Designing a nanobody against a Pseudonocardia acyl dehydratase

The target is an acyl dehydratase from the bacterium Pseudonocardia, or possibly one domain of it.

Target sequence: MSDHPLVGDPLGPVGHRPDAVELFQYSAVLWNSHRIHYDADYTRDVAGHPAVVVPGPLQGTYLEQLLTGWARPGRLVELRYRNRASAYVDEELLAHGRVLEVGTDGRTVRCEVWLATADGRTTTTGEGTVELGWT

Starting nanobody, 118 residues: QVQLQESGGGLVQAGGSLRLSCAASAATFSIAIMGWYRQAPGKERAAAAAADSDGNTGAADSVKGRFTISRDNAKNTVYLQMNSLKPEDTAVYYCAAFVAGDTYTLYWGQGTQVTVSS

The two are predicted to dock like this:
């Protein structure tokens, strides 16, 4: 619980282990078709490897959960992120963050966030802005 | 600062209908996957429905057949038509916009309350 966040305060880690059912439900209609449409190399990587790749937007969802959980009862305003490396089904992924900036109102907080495997390989990096529930 | 503006929430009797609206900037709307999420008291936020810029749509199993998402490109607005409402649908409903590219960007609205009375 973060009543008075300070620059440098950590968020997480929060663990996730995507399985084949979760990837199927997530990618069935919306997210996977958009990735294929915008990233032909993603399609080749999935087809050319025996391991199932975790979609980038699903990895982003784990960063969302980190920020919304940390800001509770506040809200997530904006999240930007970029995939850095592949993540695979049944790998444990840890969501981490750090407070970068606290607005003068003490409510608006900008955080860096990242997703990494248990052995330290960073798969996704980003930045989120939350509004805390304080007045 | 605000990228998304929700409206249309309120109090409704079980079995009734509501239509939620979410207006976005033209730049965001034209390329985004637009979605509706809900958070009931004491629950985590969950996806309800989404529509991409090509017209493909999806809905969570819990609302499938009752909620329909649609887009009006002329107004840069996405709608959630909610029919056959149940007390379990009581939640704050959030609009979200997701933009894919080299960087993925997610924007959230401030939410609109829907209350379904028995």
């Amino acid at each position: 619980m973060s009543d008075h966040p300070l620059v440098g305060d950590p968020l997480g880690p929060v663990g996730h282990r995507p399985d084949a059912v979760e990837l199927f439900q997530y990618s069935a209609v919306l997210w996977n078709s958009h990735r294929i449409h915008y990233d032909a190399d993603y399609t080749r990587d999935v087809a050319g490897h025996p391991a199932v790749v975790v979609p980038g937007p699903l990895q982003g969802t784990y960063l969302e959960q980190l920020l919304t959980g940390w800001a509770r009862p506040g809200r997530l305003v904006e999240l930007r992120y970029r995939n850095r490396a592949s993540a695979y089904v049944d790998e444990e992924l840890l969501a981490h963050g750090r407070v970068l900036e606290v607005g003068t109102d003490g409510r608006t907080v900008r955080c860096e966030v990242w997703l990494a495997t248990a052995d330290g390989r960073t798969t996704t990096t980003g930045e989120g802005t939350v509004e805390l529930g304080w007045t | 600062q605000v990228q998304l503006q929700e409206s249309g929430g309120g109090l409704v009797q079980a079995g009734g209908s509501l239509r939620l609206s979410c207006a976005a900037s033209a730049a965001t709307f034209s390329i985004a996957i637009m979605g509706w999420y809900r958070q009931a008291p004491g629950k985590e936020r969950a996806a309800a429905a989404a529509a991409d810029s090509d017209g493909n749509t999806g809905a969570a199993d819990s609302v499938k057949g009752r909620f329909t998402i649609s887009r009006d490109n002329a107004k840069n607005t996405v709608y959630l038509q909610m029919n056959s409402l149940k007390p379990e649908d009581t939640a704050v409903y959030y609009c979200a916009a997701f933009v894919a590219g080299d960087t993925y960007t997610l924007y959230w609205g401030q939410g609109t309350q829907v209350t379904v009375s028995s």

The site includes a strand running from target R75 to N83, the nearby helical residues P57 and E64, and a stretch of helix and loop from A28 to H34. All structures and binding outcomes here are computed, and none comes from an assay. Numbering is sequential along each chain and follows no antibody scheme.

At the start, the nanobody's CDR3 loop and the framework after it lie along the target strand. Binder Y104, L106 and W108 form backbone hydrogen bonds with target Y81, L79 and V77, respectively, as in a β-sheet. Each design is made from, and compared with, the best so far, called the parent sequence.

1. What's the likely effect of D102S, T105I and L106Y together? In CDR3, D102 grazes target R82, T105 rests on target R80, and L106 sits against target E64 while pairing with the strand. Prediction: Likely a loss in binding. The complex has no reliable modelled arrangement, so the contacts cannot show which swap is responsible. The parent sequence stays.

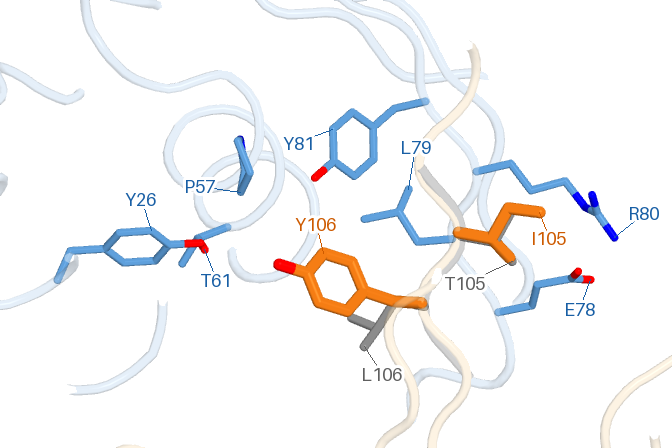
L106Y and T105I near target P57 and E78 to Y81, with old side chains in gray, new ones in orange and target residues in blue. These views use one predicted model apiece and draw its polar contacts as dashes; a bond that most other predictions lack is treated as absent in the text.

2. Does T105I alone render the binder less effective at binding the target? The threonine lies against target R80. Prediction: No, far more effective. Isoleucine keeps that contact as the binder shifts, binder T103 settles against target R82, and binder Y107 gains a hydrogen bond to target R80. Isoleucine favors strand conformations and offers more nonpolar surface, which may suit the hydrocarbon stem of the arginine. This design becomes the parent sequence.

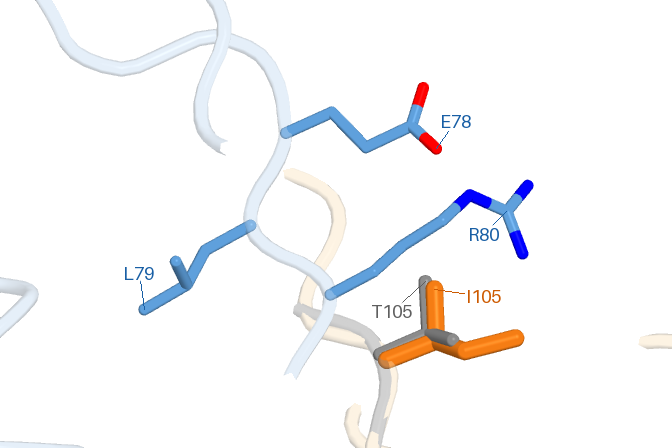
T105I beside target E78, L79 and R80.

3. Up, down, or flat: binding after N56E? This CDR2 asparagine has no lasting contact with the target. Prediction: Flat. The glutamate only brushes target S33, and its charge probably stays mostly in water at the rim of the interface. The swap is not kept.

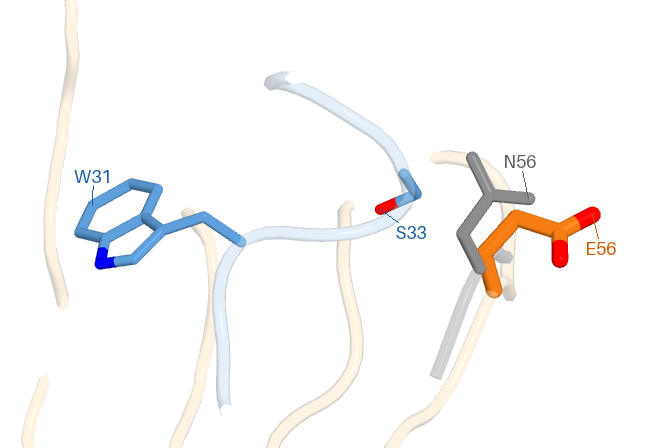
N56E near target W31 and S33.

4. Are N56E, A100I and L106N together tolerated without loss of affinity? Neither N56 nor CDR3's A100 touches the target steadily, while L106 meets target E64 and the backbone of target L79. Prediction: Yes, and affinity even improves. I100 reaches target H34, N106 adds a hydrogen bond to target E64 while keeping the old contacts, and E56 skims target N32. The binder moves, bringing its W108 against target V77 and breaking its Y107 hydrogen bond to target R80.

A larger nonpolar group against the histidine ring and an amide donor beside the glutamate both make chemical sense. Since N56E did little alone, the other two swaps are the likelier contributors, though their shares are unknown. All three enter the parent sequence.

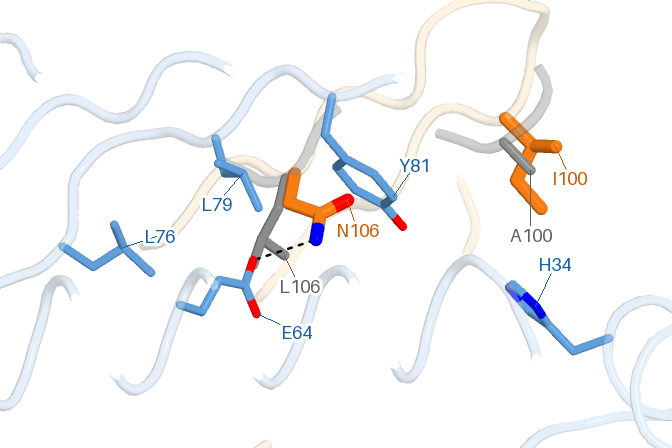
L106N and A100I with target H34, E64, L76, L79 and Y81.

5. What's the likely effect of D52N, Y104I and N106F together? CDR2's D52 lightly touches target W31 and S33. Y104 lies against target P57 and Y81, N106 hydrogen-bonds to target E64, and both pair with the strand. Prediction: Likely a large loss in binding. No dependable binding position emerges. Removing an aromatic ring at 104 and a hydrogen-bond donor at 106 could both hurt, but the swaps cannot be judged separately here. None is kept.

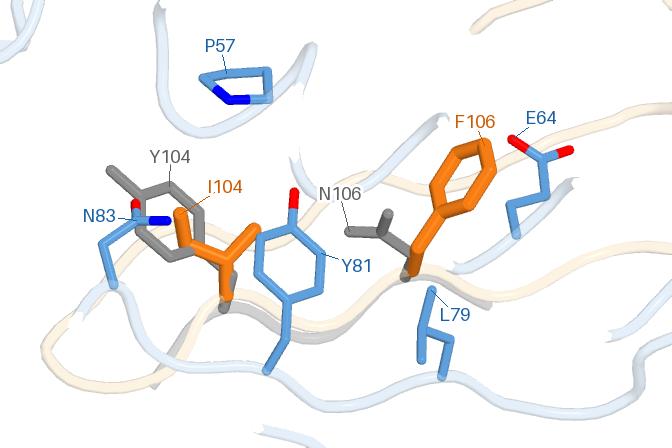
Y104I and N106F among target P57, E64, L79, Y81 and N83.

6. Does T103G render the binder less effective at binding the target? This CDR3 threonine leans on target R82 and hydrogen-bonds to it. Prediction: Yes, far less effective. The binder no longer finds a convincing placement. Glycine removes the side chain and loosens the backbone right beside the paired segment, and either change could explain the result. T103 stays.

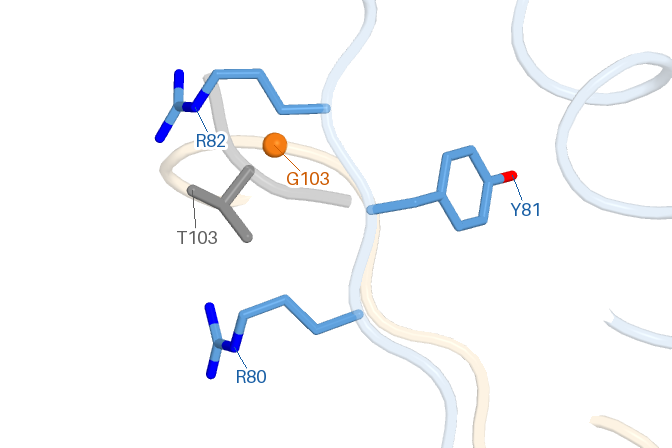
T103G next to target R80, Y81 and R82.

7. Up, down, or flat: binding after D52A, E56D and I105V? D52 and E56 make glancing contacts around target W31 to S33, and I105 lies across target E78 and R80. Prediction: Down, sharply. A52 and D56 have no steady partners, while V105 still touches both strand residues. The binder shifts, losing close contact between its framework A47 and target V29, its N106 and target E64, and its W108 and target V77. The shorter valine may seat the strand less well, but the CDR2 swaps could also be responsible. The parent sequence is unchanged.

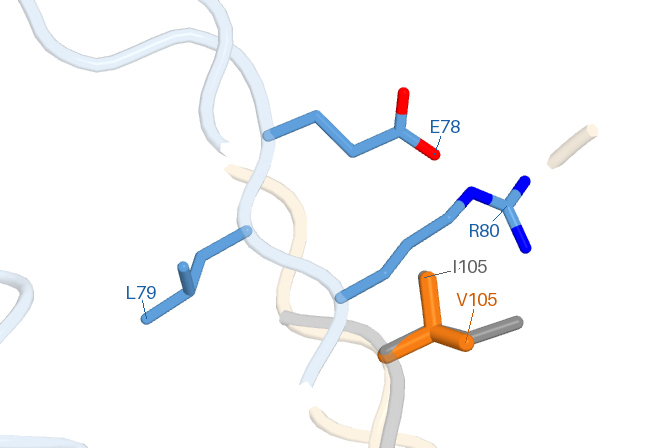
I105V with target E78, L79 and R80.

8. Are I33V, D52S and A59E together tolerated without loss of affinity? CDR1's I33 rests on target H34. In CDR2, D52 brushes target W31 and S33, and A59 brushes target A28 and V29. Prediction: Yes, tolerated with affinity about unchanged. V33 only grazes target S33, S52 makes no steady contact, and E59 just reaches target V29. Valine preserves the branched, nonpolar character at 33, and the light CDR2 contacts seem to matter little in this combination. With no clear gain, the parent sequence stands.

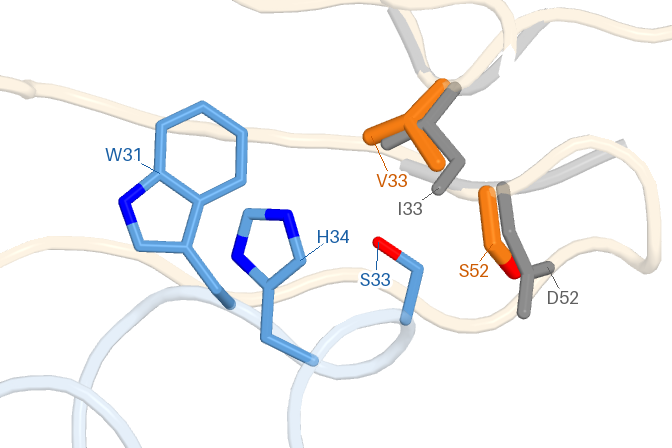
I33V and D52S near target W31, S33 and H34.

9. What's the likely effect of Y104V? The tyrosine nestles against target P57 and Y81 and shares a backbone hydrogen bond with the latter. Prediction: Likely a large loss in binding. Valine makes no lasting contact, and the binder moves. Its T103 loses the hydrogen bond to target R82, and its W108 comes away from target V77. Valine suits strands well, so the missing piece is probably the broad ring, which can lie against proline and another aromatic. Y104 is retained.

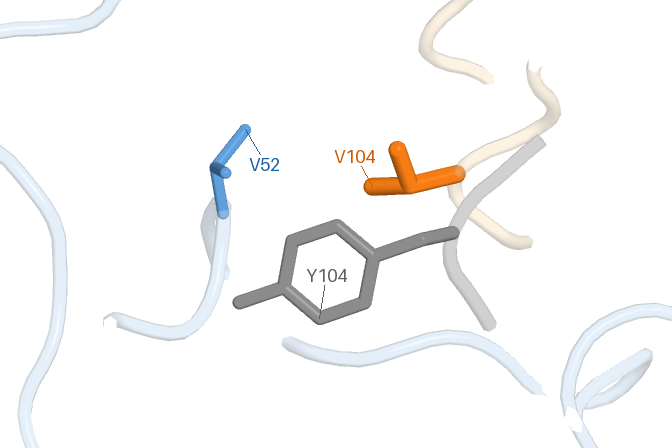
Y104V with target V52, the old binder laid onto the new pose.

10. Does I33N render the binder less effective at binding the target? The isoleucine sits against target H34. Prediction: Yes, far less effective. Asparagine finds no steady partner, and binder W108 also loses its contact with target V77. The earlier valine design tolerated giving up close contact with H34, so the trouble may be a polar group in a spot that needs a nonpolar one. The swap is dropped.

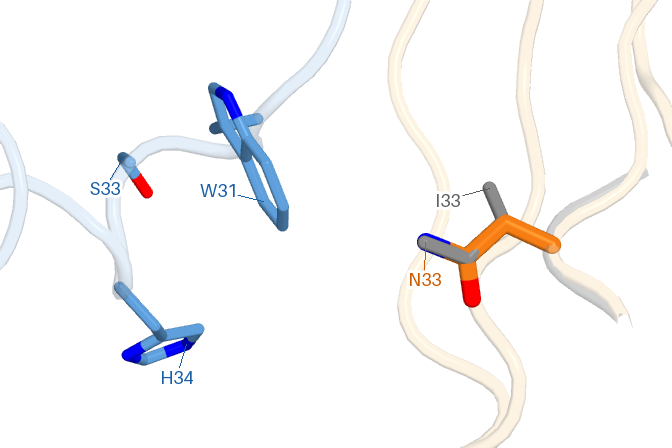
I33N beside target W31, S33 and H34.

11. Up, down, or flat: binding after I100G? This isoleucine also rests on target H34. Prediction: Down, by a large margin. Glycine leaves the histidine untouched, with no notable contact changes elsewhere. That suggests the side chain matters in this parent sequence, although glycine may also make CDR3 too flexible. I100 stays.

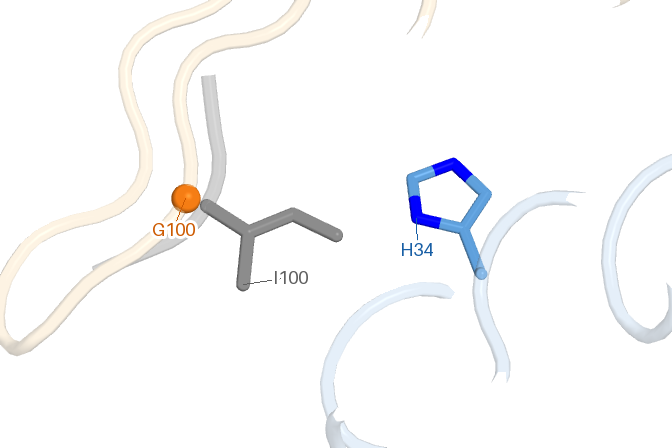
I100G with target H34.

12. Is I33P tolerated without loss of affinity? Again, the residue being replaced lies against target H34. Prediction: No, much affinity is lost. Proline just grazes the histidine, and the binder shifts. Its I100 picks up target Y38, but its A47 leaves target V29 and its Y104 leaves target P57. Proline is nonpolar, yet it restricts the backbone and lacks an amide hydrogen, so it may distort the end of CDR1. I33 remains.

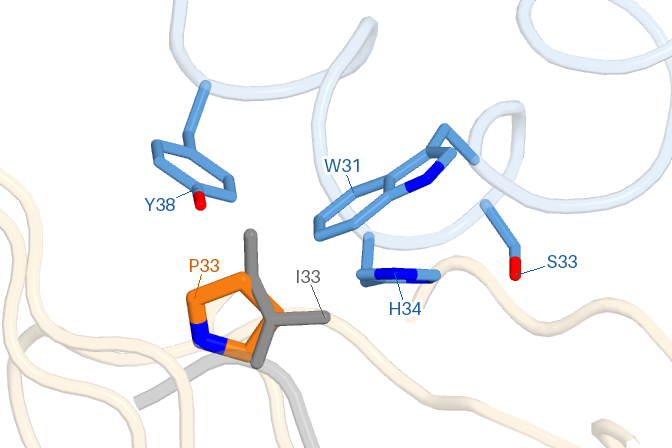
I33P among target W31, S33, H34 and Y38.

13. What's the likely effect of D52Y? The aspartate has only slight contact with target W31 and S33. Prediction: Likely a large loss in binding. Tyrosine hydrogen-bonds to the backbone of target L30 and N32 and presses against target N32 and R35. Meanwhile, binder T103 loses its hydrogen bond to target R82, and binder W108 loses touch with target V77. The bulky ring appears to win local contacts at the expense of more valuable ones along the strand. It is not carried forward.

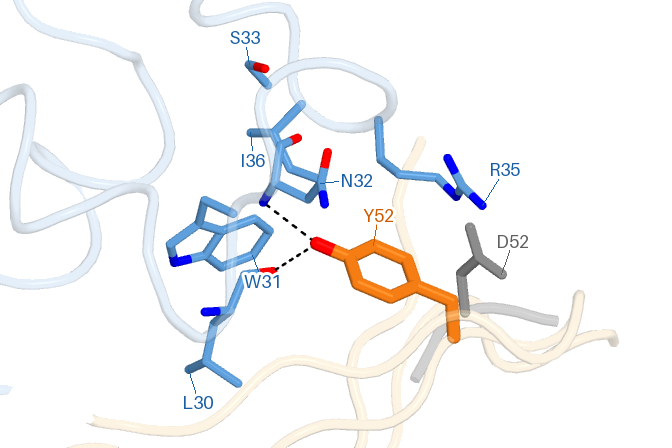
D52Y near target L30 to S33, R35 and I36.

14. Do D52E, I100W and T103G together render the binder less effective at binding the target? D52 skims target W31 and S33, I100 meets target H34, and T103 holds target R82. Prediction: Yes, far less effective. None of the new residues makes steady contact. The binder is displaced, and its N106 and W108 lose interactions with target E64. T103G was damaging alone and could account for this, so the design says little about the other two swaps. None is adopted.

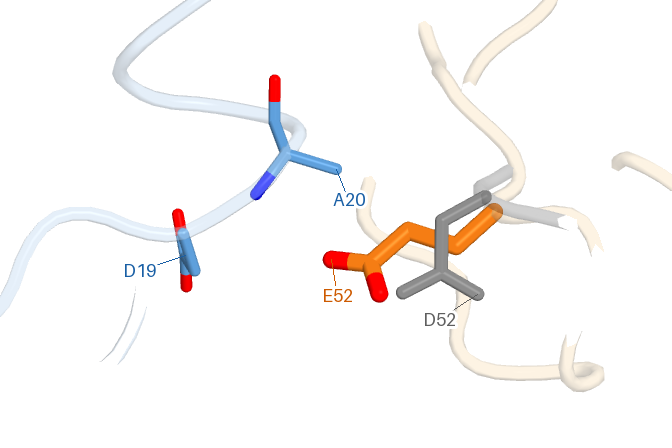
D52E with target D19 and A20, the old binder laid onto the new pose.

15. Up, down, or flat: binding after F98Y? This CDR3 phenylalanine touched target P57 in the starting design but has no steady contact in the parent sequence. Prediction: Down, steeply. Tyrosine reaches target W31, but binder A47 parts from target V29, N106 no longer sits snugly against target E64, and W108 loses its hydrogen bond to that glutamate. The added hydroxyl may crowd the interface or be hard to bury. F98 stays.

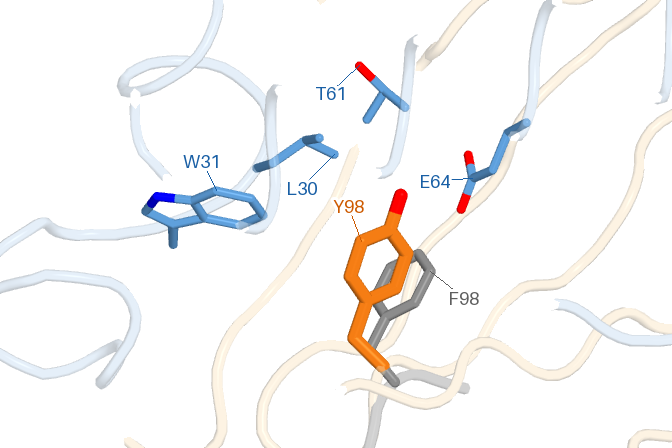
F98Y among target L30, W31, T61 and E64.

The best design overall is design 4, which carries N56E, A100I, T105I and L106N. It is predicted to bind far better than the starting nanobody, and its interface is modelled with confidence.

Final sequence: QVQLQESGGGLVQAGGSLRLSCAASAATFSIAIMGWYRQAPGKERAAAAAADSDGETGAADSVKGRFTISRDNAKNTVYLQMNSLKPEDTAVYYCAAFVIGDTYINYWGQGTQVTVSS

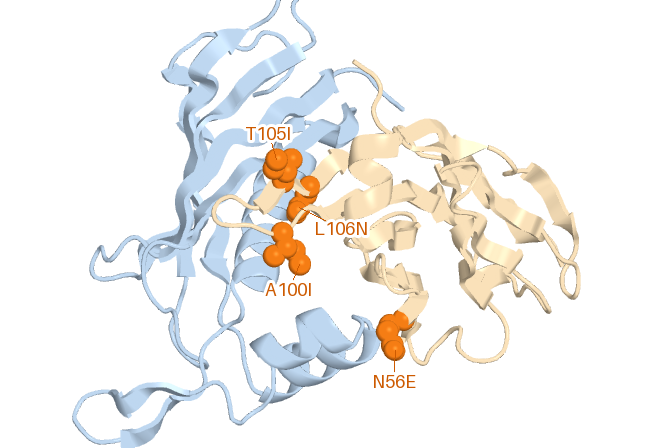
The whole final complex, with the target in pale blue, the binder in pale orange and the side chains that differ from the start as orange spheres.

So what does this target want? The predictions favor a binder that pairs its backbone with target V77, L79 and Y81, with suitable side chains along that segment. These are threonine at 103 for target R82, a tyrosine ring at 104 for target P57 and Y81, and isoleucine at 105 across target E78 and R80. Asparagine at 106 fits beside target E64, though its benefit is never isolated. Binder W108, which is never varied, also hydrogen-bonds to target E64 and lies against target L76 and V77.

Around target H34, the predictions favor branched, nonpolar side chains: isoleucine at binder 100, and isoleucine or perhaps valine at 33. Binder 56 accepts asparagine or glutamate. They disfavor glycine at 100 or 103, valine at 104, asparagine or proline at 33, and tyrosine at 52 or 98. In these models, an extra contact near target W31 is a poor trade when it disturbs the hold on the strand and E64.